# Changing a minibinder against a SPOR domain-containing protein

The target is a SPOR domain-containing protein from Neptunomonas.

Target sequence: MEPVKVAASGPASKWLKEDQLLAWPAKGYTLQLLGARSEQSVAQFMAGLNNRDKLYYFRTVYKGAPWHVVVYGQYSDRTAANRAVSTLPEELKRLKPWARSIRGVQLDIKKK

Starting binder sequence: QLSIKEIVIKIAKLLFDRLEKKNEKAYNFVGFFLQTLEEEDDPSDKEIEEYFNYAVEKYSKESPEFKKELKKVLKEV

All structures and binding outcomes here come from computation, not from measurement.

## Tyr27 to Trp and Phe32 to Ser

In the starting binder's second helix, Tyr27 hydrogen-bonds to target Arg37, and Phe32 rests against target Gln32, Leu33 and Trp98. Does changing them to Trp and Ser improve affinity?

No, predicted affinity drops. Trp27 lies against Arg37 without the hydrogen bond, while Ser32 trades the ring's packing for a hydrogen bond to target Gln32. Either loss could be responsible. The starting design remains the incumbent, the best so far.

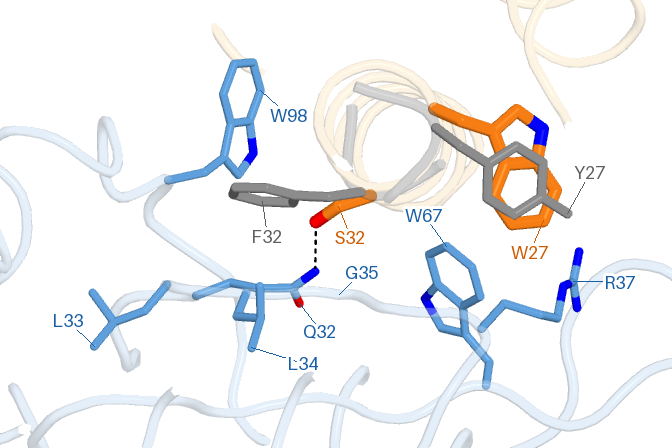
Phe32 to Ser and Tyr27 to Trp near target Gln32, Arg37 and Trp98, with old side chains gray, new ones orange and target residues blue. Each close-up shows one of several predicted models, with close polar atoms joined by dashes; the description keeps to bonds found in a majority of the models.

## Lys13 to Asp and Tyr54 to Phe

Binder Lys13, in the first helix, has no lasting target contact. Tyr54, in the third, touches target Lys96 and hydrogen-bonds to the backbone of target Arg94. How would Asp13 and Phe54 alter engagement?

They strengthen predicted engagement, and both are carried forward. Asp13 forms a salt bridge with target Lys63, while Phe54 keeps only the Lys96 packing. Reversing a positive charge near a lysine plausibly helps, though this variant cannot separate the two changes.

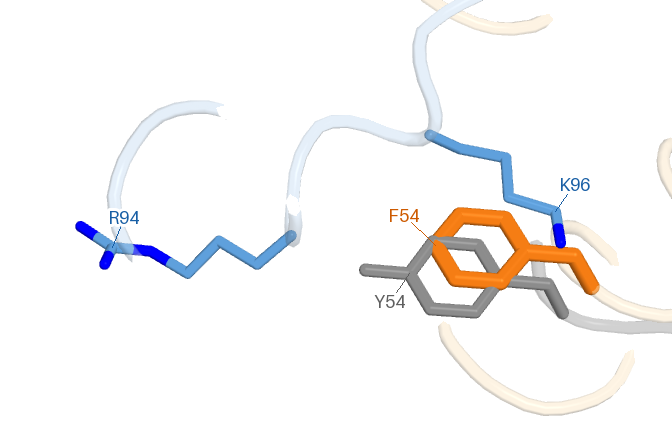
Tyr54 to Phe beside target Arg94 and Lys96.

## Tyr27 to Glu and Glu40 to Gln

Binder Tyr27 leans on and hydrogen-bonds to target Arg37, and loop residue Glu40 pairs with target Arg103. Is a variant with Glu27 and Gln40 a gain or a loss?

Seemingly a large loss in predicted binding, so the incumbent stays. Glu27 makes a salt bridge with Arg37, but neutral Gln40 only grazes target Ala99. The new charge pair may not repay the removal of both an aromatic ring and the old pair.

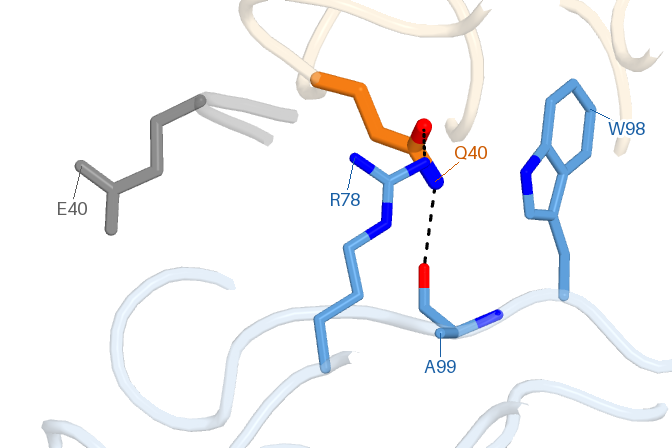
Glu40 to Gln near target Arg78, Trp98 and Ala99, with the old binder laid onto the new pose.

## Val8 to Ala and Thr36 to Ile

Val8, in the binder's first helix, makes no regular target contact, while Thr36, in the second, meets target Trp98. Do Ala8 and Ile36 improve affinity?

Yes, predicted affinity improves, and both join the incumbent. Ala8 stays out of the interface, Ile36 still meets Trp98, and binder Gln35 now packs against target Trp67. A hydrophobic isoleucine probably suits the indole ring better than polar threonine does, although Ala8 could contribute indirectly.

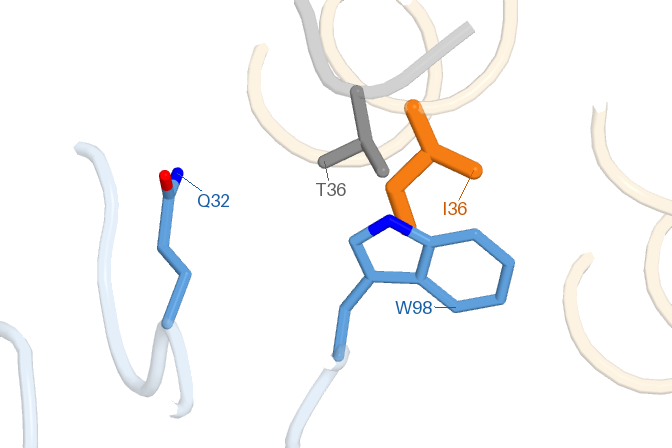
Thr36 to Ile beside target Gln32 and Trp98.

## Glu24 to Asn and Lys25 to Gly

Early in the binder's second helix, Glu24 hydrogen-bonds to target Ser38 and Ser41, while Lys25 has no consistent partner. What would Asn24 and Gly25 do to engagement?

They leave modelled engagement about unchanged and are not kept. Neither new residue holds a target contact, though binder Glu38 gains a salt bridge with target Lys63. The serine bonds may be worth little, or the new bridge may offset their loss.

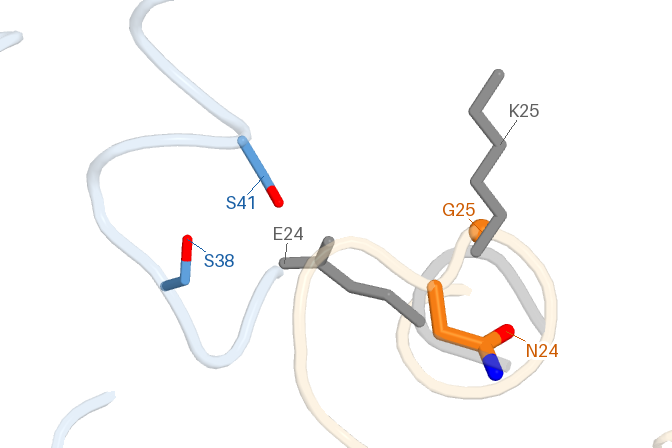
Glu24 to Asn and Lys25 to Gly near target Ser38 and Ser41.

## Phe32 to Ser

The incumbent's Phe32 sits against target Gln32 and Trp98. Is serine here, with no other change, a gain or a loss?

A loss, by prediction, so Phe32 stays. Ser32 hydrogen-bonds to the backbone of target Gly35 but gives up the ring's packing. Because the change stands alone, it suggests that a small polar group cannot replace a broad nonpolar surface beside Trp98.

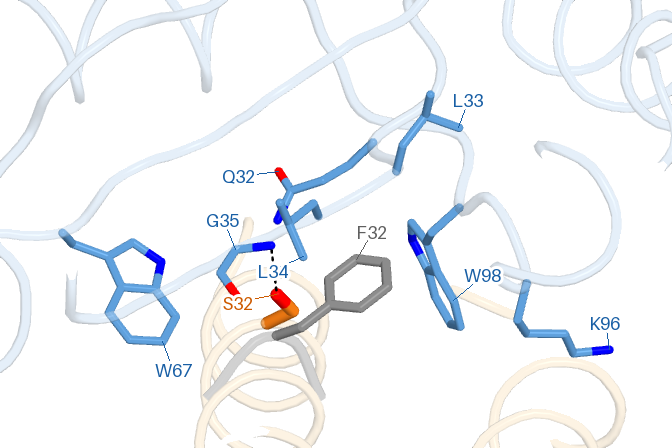
Phe32 to Ser among target Gln32, Gly35 and Trp98.

## Gly31 to Lys and Glu40 to Phe

Binder Gly31, in the second helix, just brushes target Trp67, and Glu40 forms a salt bridge with target Arg103. Do Lys31 and Phe40 improve affinity?

No, predicted affinity drops sharply, and the incumbent stands. The variant cannot be placed reliably on the target, so contacts offer no explanation. A long lysine might crowd Trp67 where glycine fits, and phenylalanine cannot keep a salt bridge.

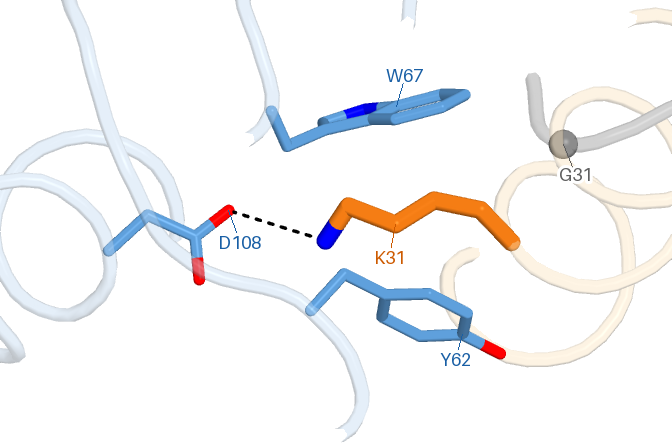
Gly31 to Lys near target Tyr62, Trp67 and Asp108.

## Asp41 to Glu and Phe54 to Tyr

Asp41, in the binder's loop, hydrogen-bonds to target Tyr29, and Phe54 lies along target Lys96. How would Glu41 and a return to Tyr54 affect engagement?

Computed engagement is about the same, and neither change is adopted. Glu41 keeps the bond to Tyr29 and adds packing, while Tyr54 again reaches the backbone of target Arg94. These conservative changes may each matter little, or their effects may cancel.

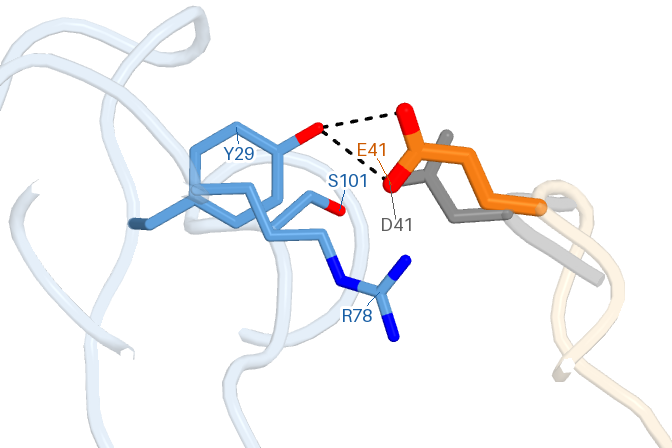
Asp41 to Glu near target Tyr29, Arg78 and Ser101.

## Glu24 to Ile and Phe32 to Glu

Binder Glu24 bonds to target Ser38 and Ser41, and Phe32 presses on target Gln32 and Trp98. Does binding gain or lose with Ile24 and Glu32?

It is predicted to lose heavily, and the variant is dropped. Ile24 finds no stable partner, while Glu32 shifts to target Leu34 and Gly35, bonding to the latter's backbone. Putting a charge where a nonpolar ring sat is probably costly, though Ile24 may share the blame.

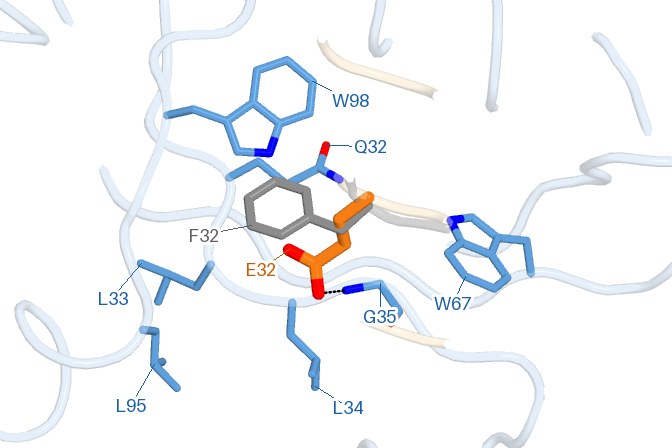
Phe32 to Glu among target Gln32, Leu34, Gly35 and Trp98.

## Val73 to Ala

Val73 lies in the binder's fourth helix, without sustained target contact. Does trimming it to Ala improve affinity?

No, predicted affinity is essentially steady, and the incumbent keeps Val73. Ala73 does not engage the target either, which probably explains why the smaller side chain makes so little difference.

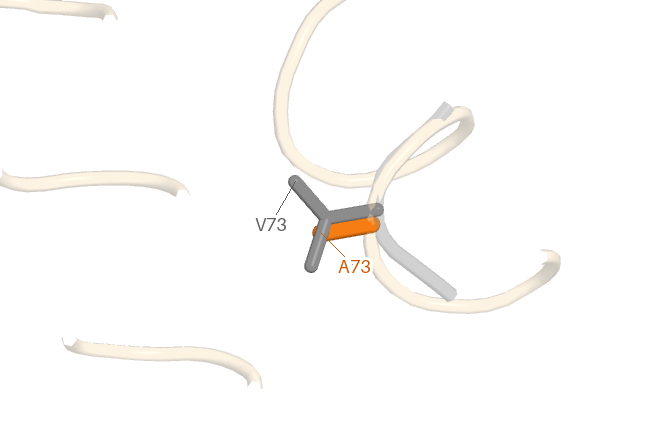
Val73 to Ala, with no target residue near enough to draw.

## Asn28 to Val and Glu40 to Trp

Asn28, in the binder's second helix, fits against target Gly35 and Ala36 and hydrogen-bonds to the backbone of target Arg37. Binder Glu40 pairs with target Arg103. How would Val28 and Trp40 alter engagement?

They greatly weaken predicted engagement and are discarded. No dependable bound arrangement emerges, so the cause is uncertain. Valine's side chain cannot make the amide's hydrogen bond, and tryptophan replaces a negative charge with bulk. Either could matter.

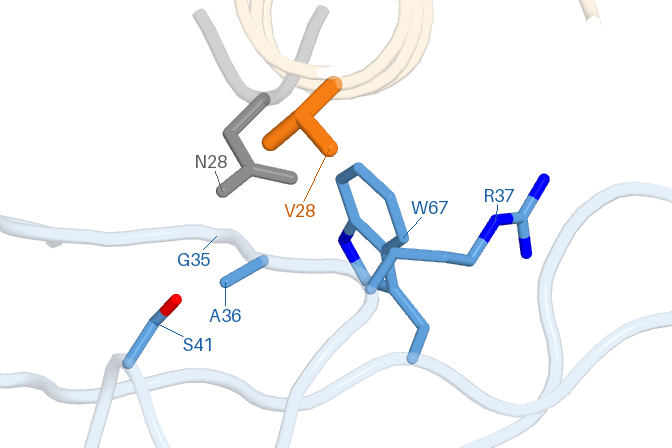
Asn28 to Val near target Gly35, Ala36 and Arg37.

## Asn28 to Gln

Binder Asn28 nestles against target Gly35 and Ala36 while bonding to the Arg37 backbone. Is lengthening it to Gln a gain or a loss?

Seemingly a loss in computed binding, so Asn28 remains. Gln28 keeps the packing but bonds to target Ser41 instead, and binder Glu24 loses its bond to target Ser38. The amide is the same, so the shorter reach is probably what suits this stretch of backbone.

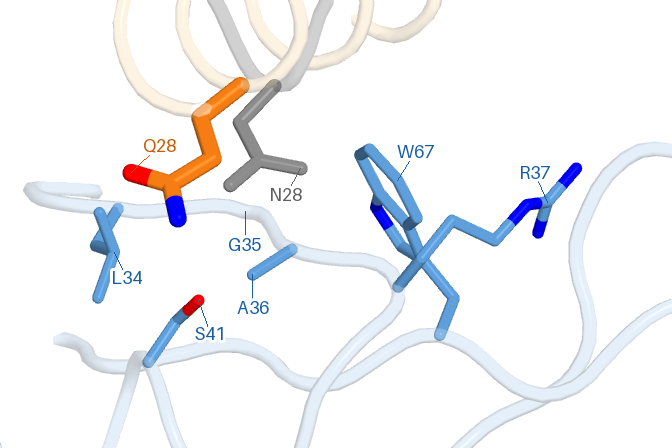
Asn28 to Gln near target Gly35, Ala36, Arg37 and Ser41.

## Phe32 to Tyr and Asp41 to Tyr

Binder Phe32 contacts target Gln32 and Trp98, and Asp41 bonds to target Tyr29. Does tyrosine at both positions improve affinity?

No, predicted affinity falls steeply, and the incumbent holds. Tyr32 keeps the packing and adds hydrogen bonds to the target backbone at Gln32, Lys96 and Trp98. Tyr41 leaves Tyr29 for target Arg78 and Trp98, while binder Asn28, Glu38 and Glu39 each lose packing. The extra bulk may unsettle the wider fit despite the added bonds.

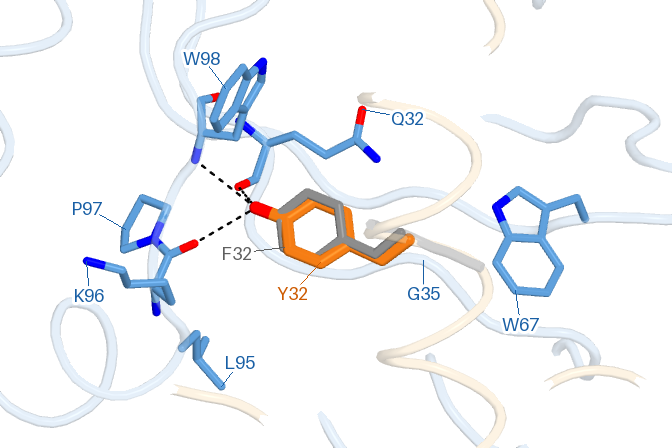
Phe32 to Tyr among target Gln32, Lys96 and Trp98.

## Pro43 to Ile

Pro43, in the loop before the binder's third helix, touches target Trp98. How would Ile here change engagement?

It strengthens modelled engagement, and Ile43 enters the incumbent. It still touches Trp98, now joined by binder Phe33, while binder Phe16 and Leu34 gain packing against target Arg37 and Lys63 respectively. A few other contacts lapse. The larger hydrophobic side chain, or release from proline's backbone constraint, may let the binder settle better.

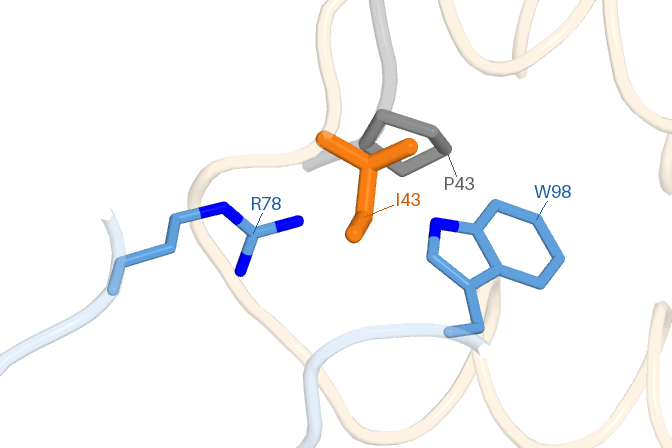
Pro43 to Ile beside target Arg78 and Trp98.

## Glu50 to Gln and Tyr51 to Trp

In the binder's third helix, Glu50 forms a salt bridge with target Lys96. Binder Tyr51 covers target Lys96, Pro97 and Trp98 and hydrogen-bonds to the Pro97 backbone. Is the Gln50 and Trp51 variant a gain or a loss?

A large loss is predicted, and neither change survives. Gln50 scarcely reaches Lys96, and Trp51 keeps Lys96 and Trp98 but loses Pro97. The missing charge and the missing hydroxyl are both plausible causes.

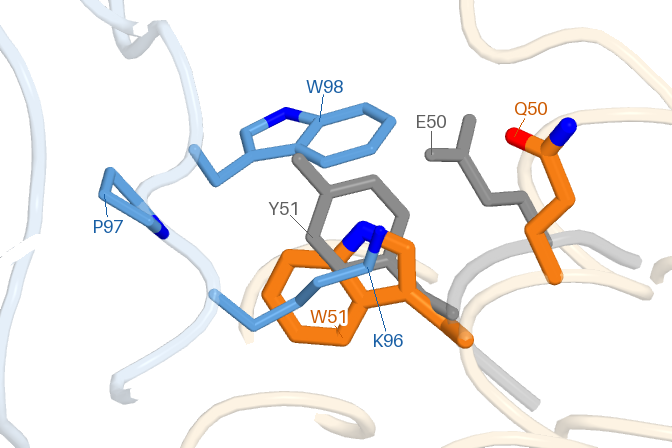
Tyr51 to Trp and Glu50 to Gln beside target Lys96, Pro97 and Trp98.

## Phe32 to Gly and Tyr51 to Asn

Binder Phe32 meets target Gln32 and Trp98, while Tyr51 spans target Lys96 through Trp98. Do the smaller Gly32 and Asn51 improve affinity?

No, expected affinity drops, and both rings stay. Gly32 only skims target Gln32 and Trp67, and Asn51 touches Lys96 and Trp98 without bonding to target Pro97. Less cover around Trp98 is a likely cause, and glycine may also loosen the helix.

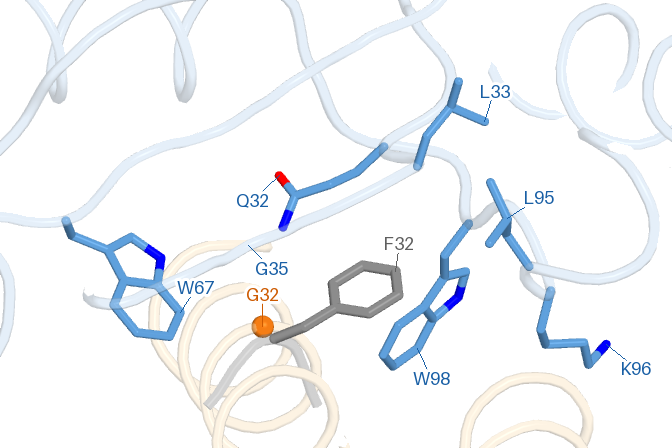
Phe32 to Gly among target Gln32, Trp67 and Trp98.

## Ile36 to Ser and Tyr51 to Trp

The incumbent's Ile36 lies against target Gln32, Trp98 and Arg100, and its Tyr51 rests on target Lys96 through Trp98, bonding to the Pro97 backbone. What would Ser36 and Trp51 do to engagement?

They weaken computed engagement severely and are set aside. Ser36 retains only Trp98, and Trp51 again loses Pro97. Both Trp51 variants fare very poorly, which casts suspicion on the larger ring, but neither isolates it.

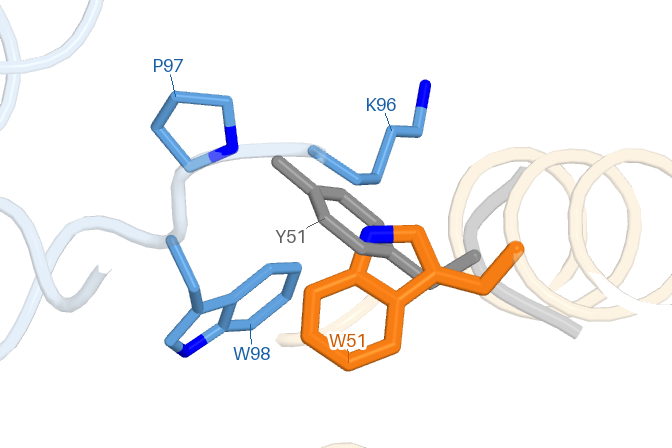
Tyr51 to Trp beside target Lys96, Pro97 and Trp98.

## Phe54 to Tyr

Binder Phe54 rests on target Lys96. Is restoring Tyr, on its own, a gain or a loss?

Seemingly a loss in predicted binding, so Phe54 is retained. Tyr54 keeps Lys96 and regains the backbone bond to target Arg94, but binder Phe33 leaves target Trp98, and binder Gln35 and Ile36 lose contacts with target Gln32. The hydroxyl may pull the binder into a poorer fit. The same change was neutral alongside Glu41 in an earlier incumbent, so its cost appears to depend on context.

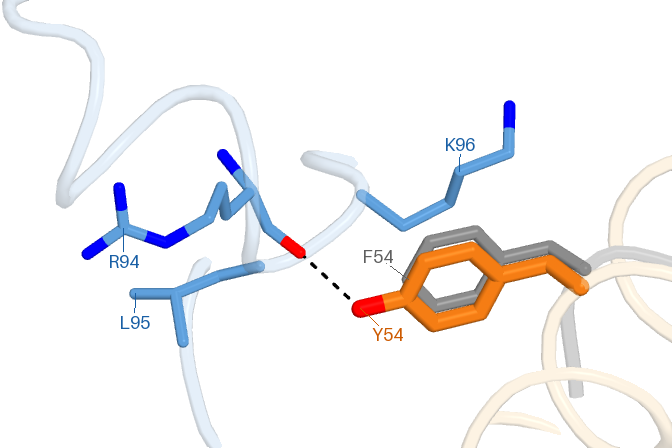
Phe54 to Tyr beside target Arg94, Leu95 and Lys96.

## The resulting design

The best design carries Val8 to Ala, Lys13 to Asp, Thr36 to Ile, Pro43 to Ile and Tyr54 to Phe. Its predicted binding is far better than the starting design's, and its interface is modelled with confidence.

Final binder sequence: QLSIKEIAIKIADLLFDRLEKKNEKAYNFVGFFLQILEEEDDISDKEIEEYFNFAVEKYSKESPEFKKELKKVLKEV

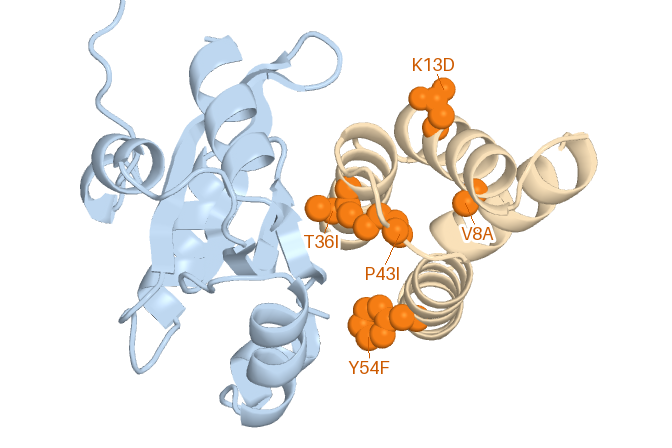
The whole final complex, with the target pale blue, the binder pale orange and side chains that differ from the start as orange spheres.

## What this target wants from a binder

The predictions favor hydrophobic cover around target Trp98, supplied by binder Phe32, Phe33, Ile36, Leu37 and Ile43. Single changes support Phe32 and Ile43 most directly. Along target Lys96 and Pro97, they favor binder Tyr51, which combines packing with a backbone bond, and Phe54. At binder position 28, they favor the short amide of Asn, which reaches the backbone of target Arg37. Binder Phe16 and Tyr27 also pack against that arginine, and Phe16 and Gln35 engage target Tyr62 and Trp67, though those two binder residues are never varied.

Around this core, the favored design sets acids against the target's positive charges: binder Asp13 and Glu38 with target Lys63, Glu39 and Glu40 with target Arg100, Glu47 with target Arg78, and Glu50 with target Lys96. Every variant lacking Glu40 fares far worse, although each carries a second change.

The predictions argue against replacing binder Phe32 or lengthening Asn28 and, less certainly, against Lys31, Trp51 or removing the charge at position 40. They also discourage giving up good packing for an extra hydrogen bond.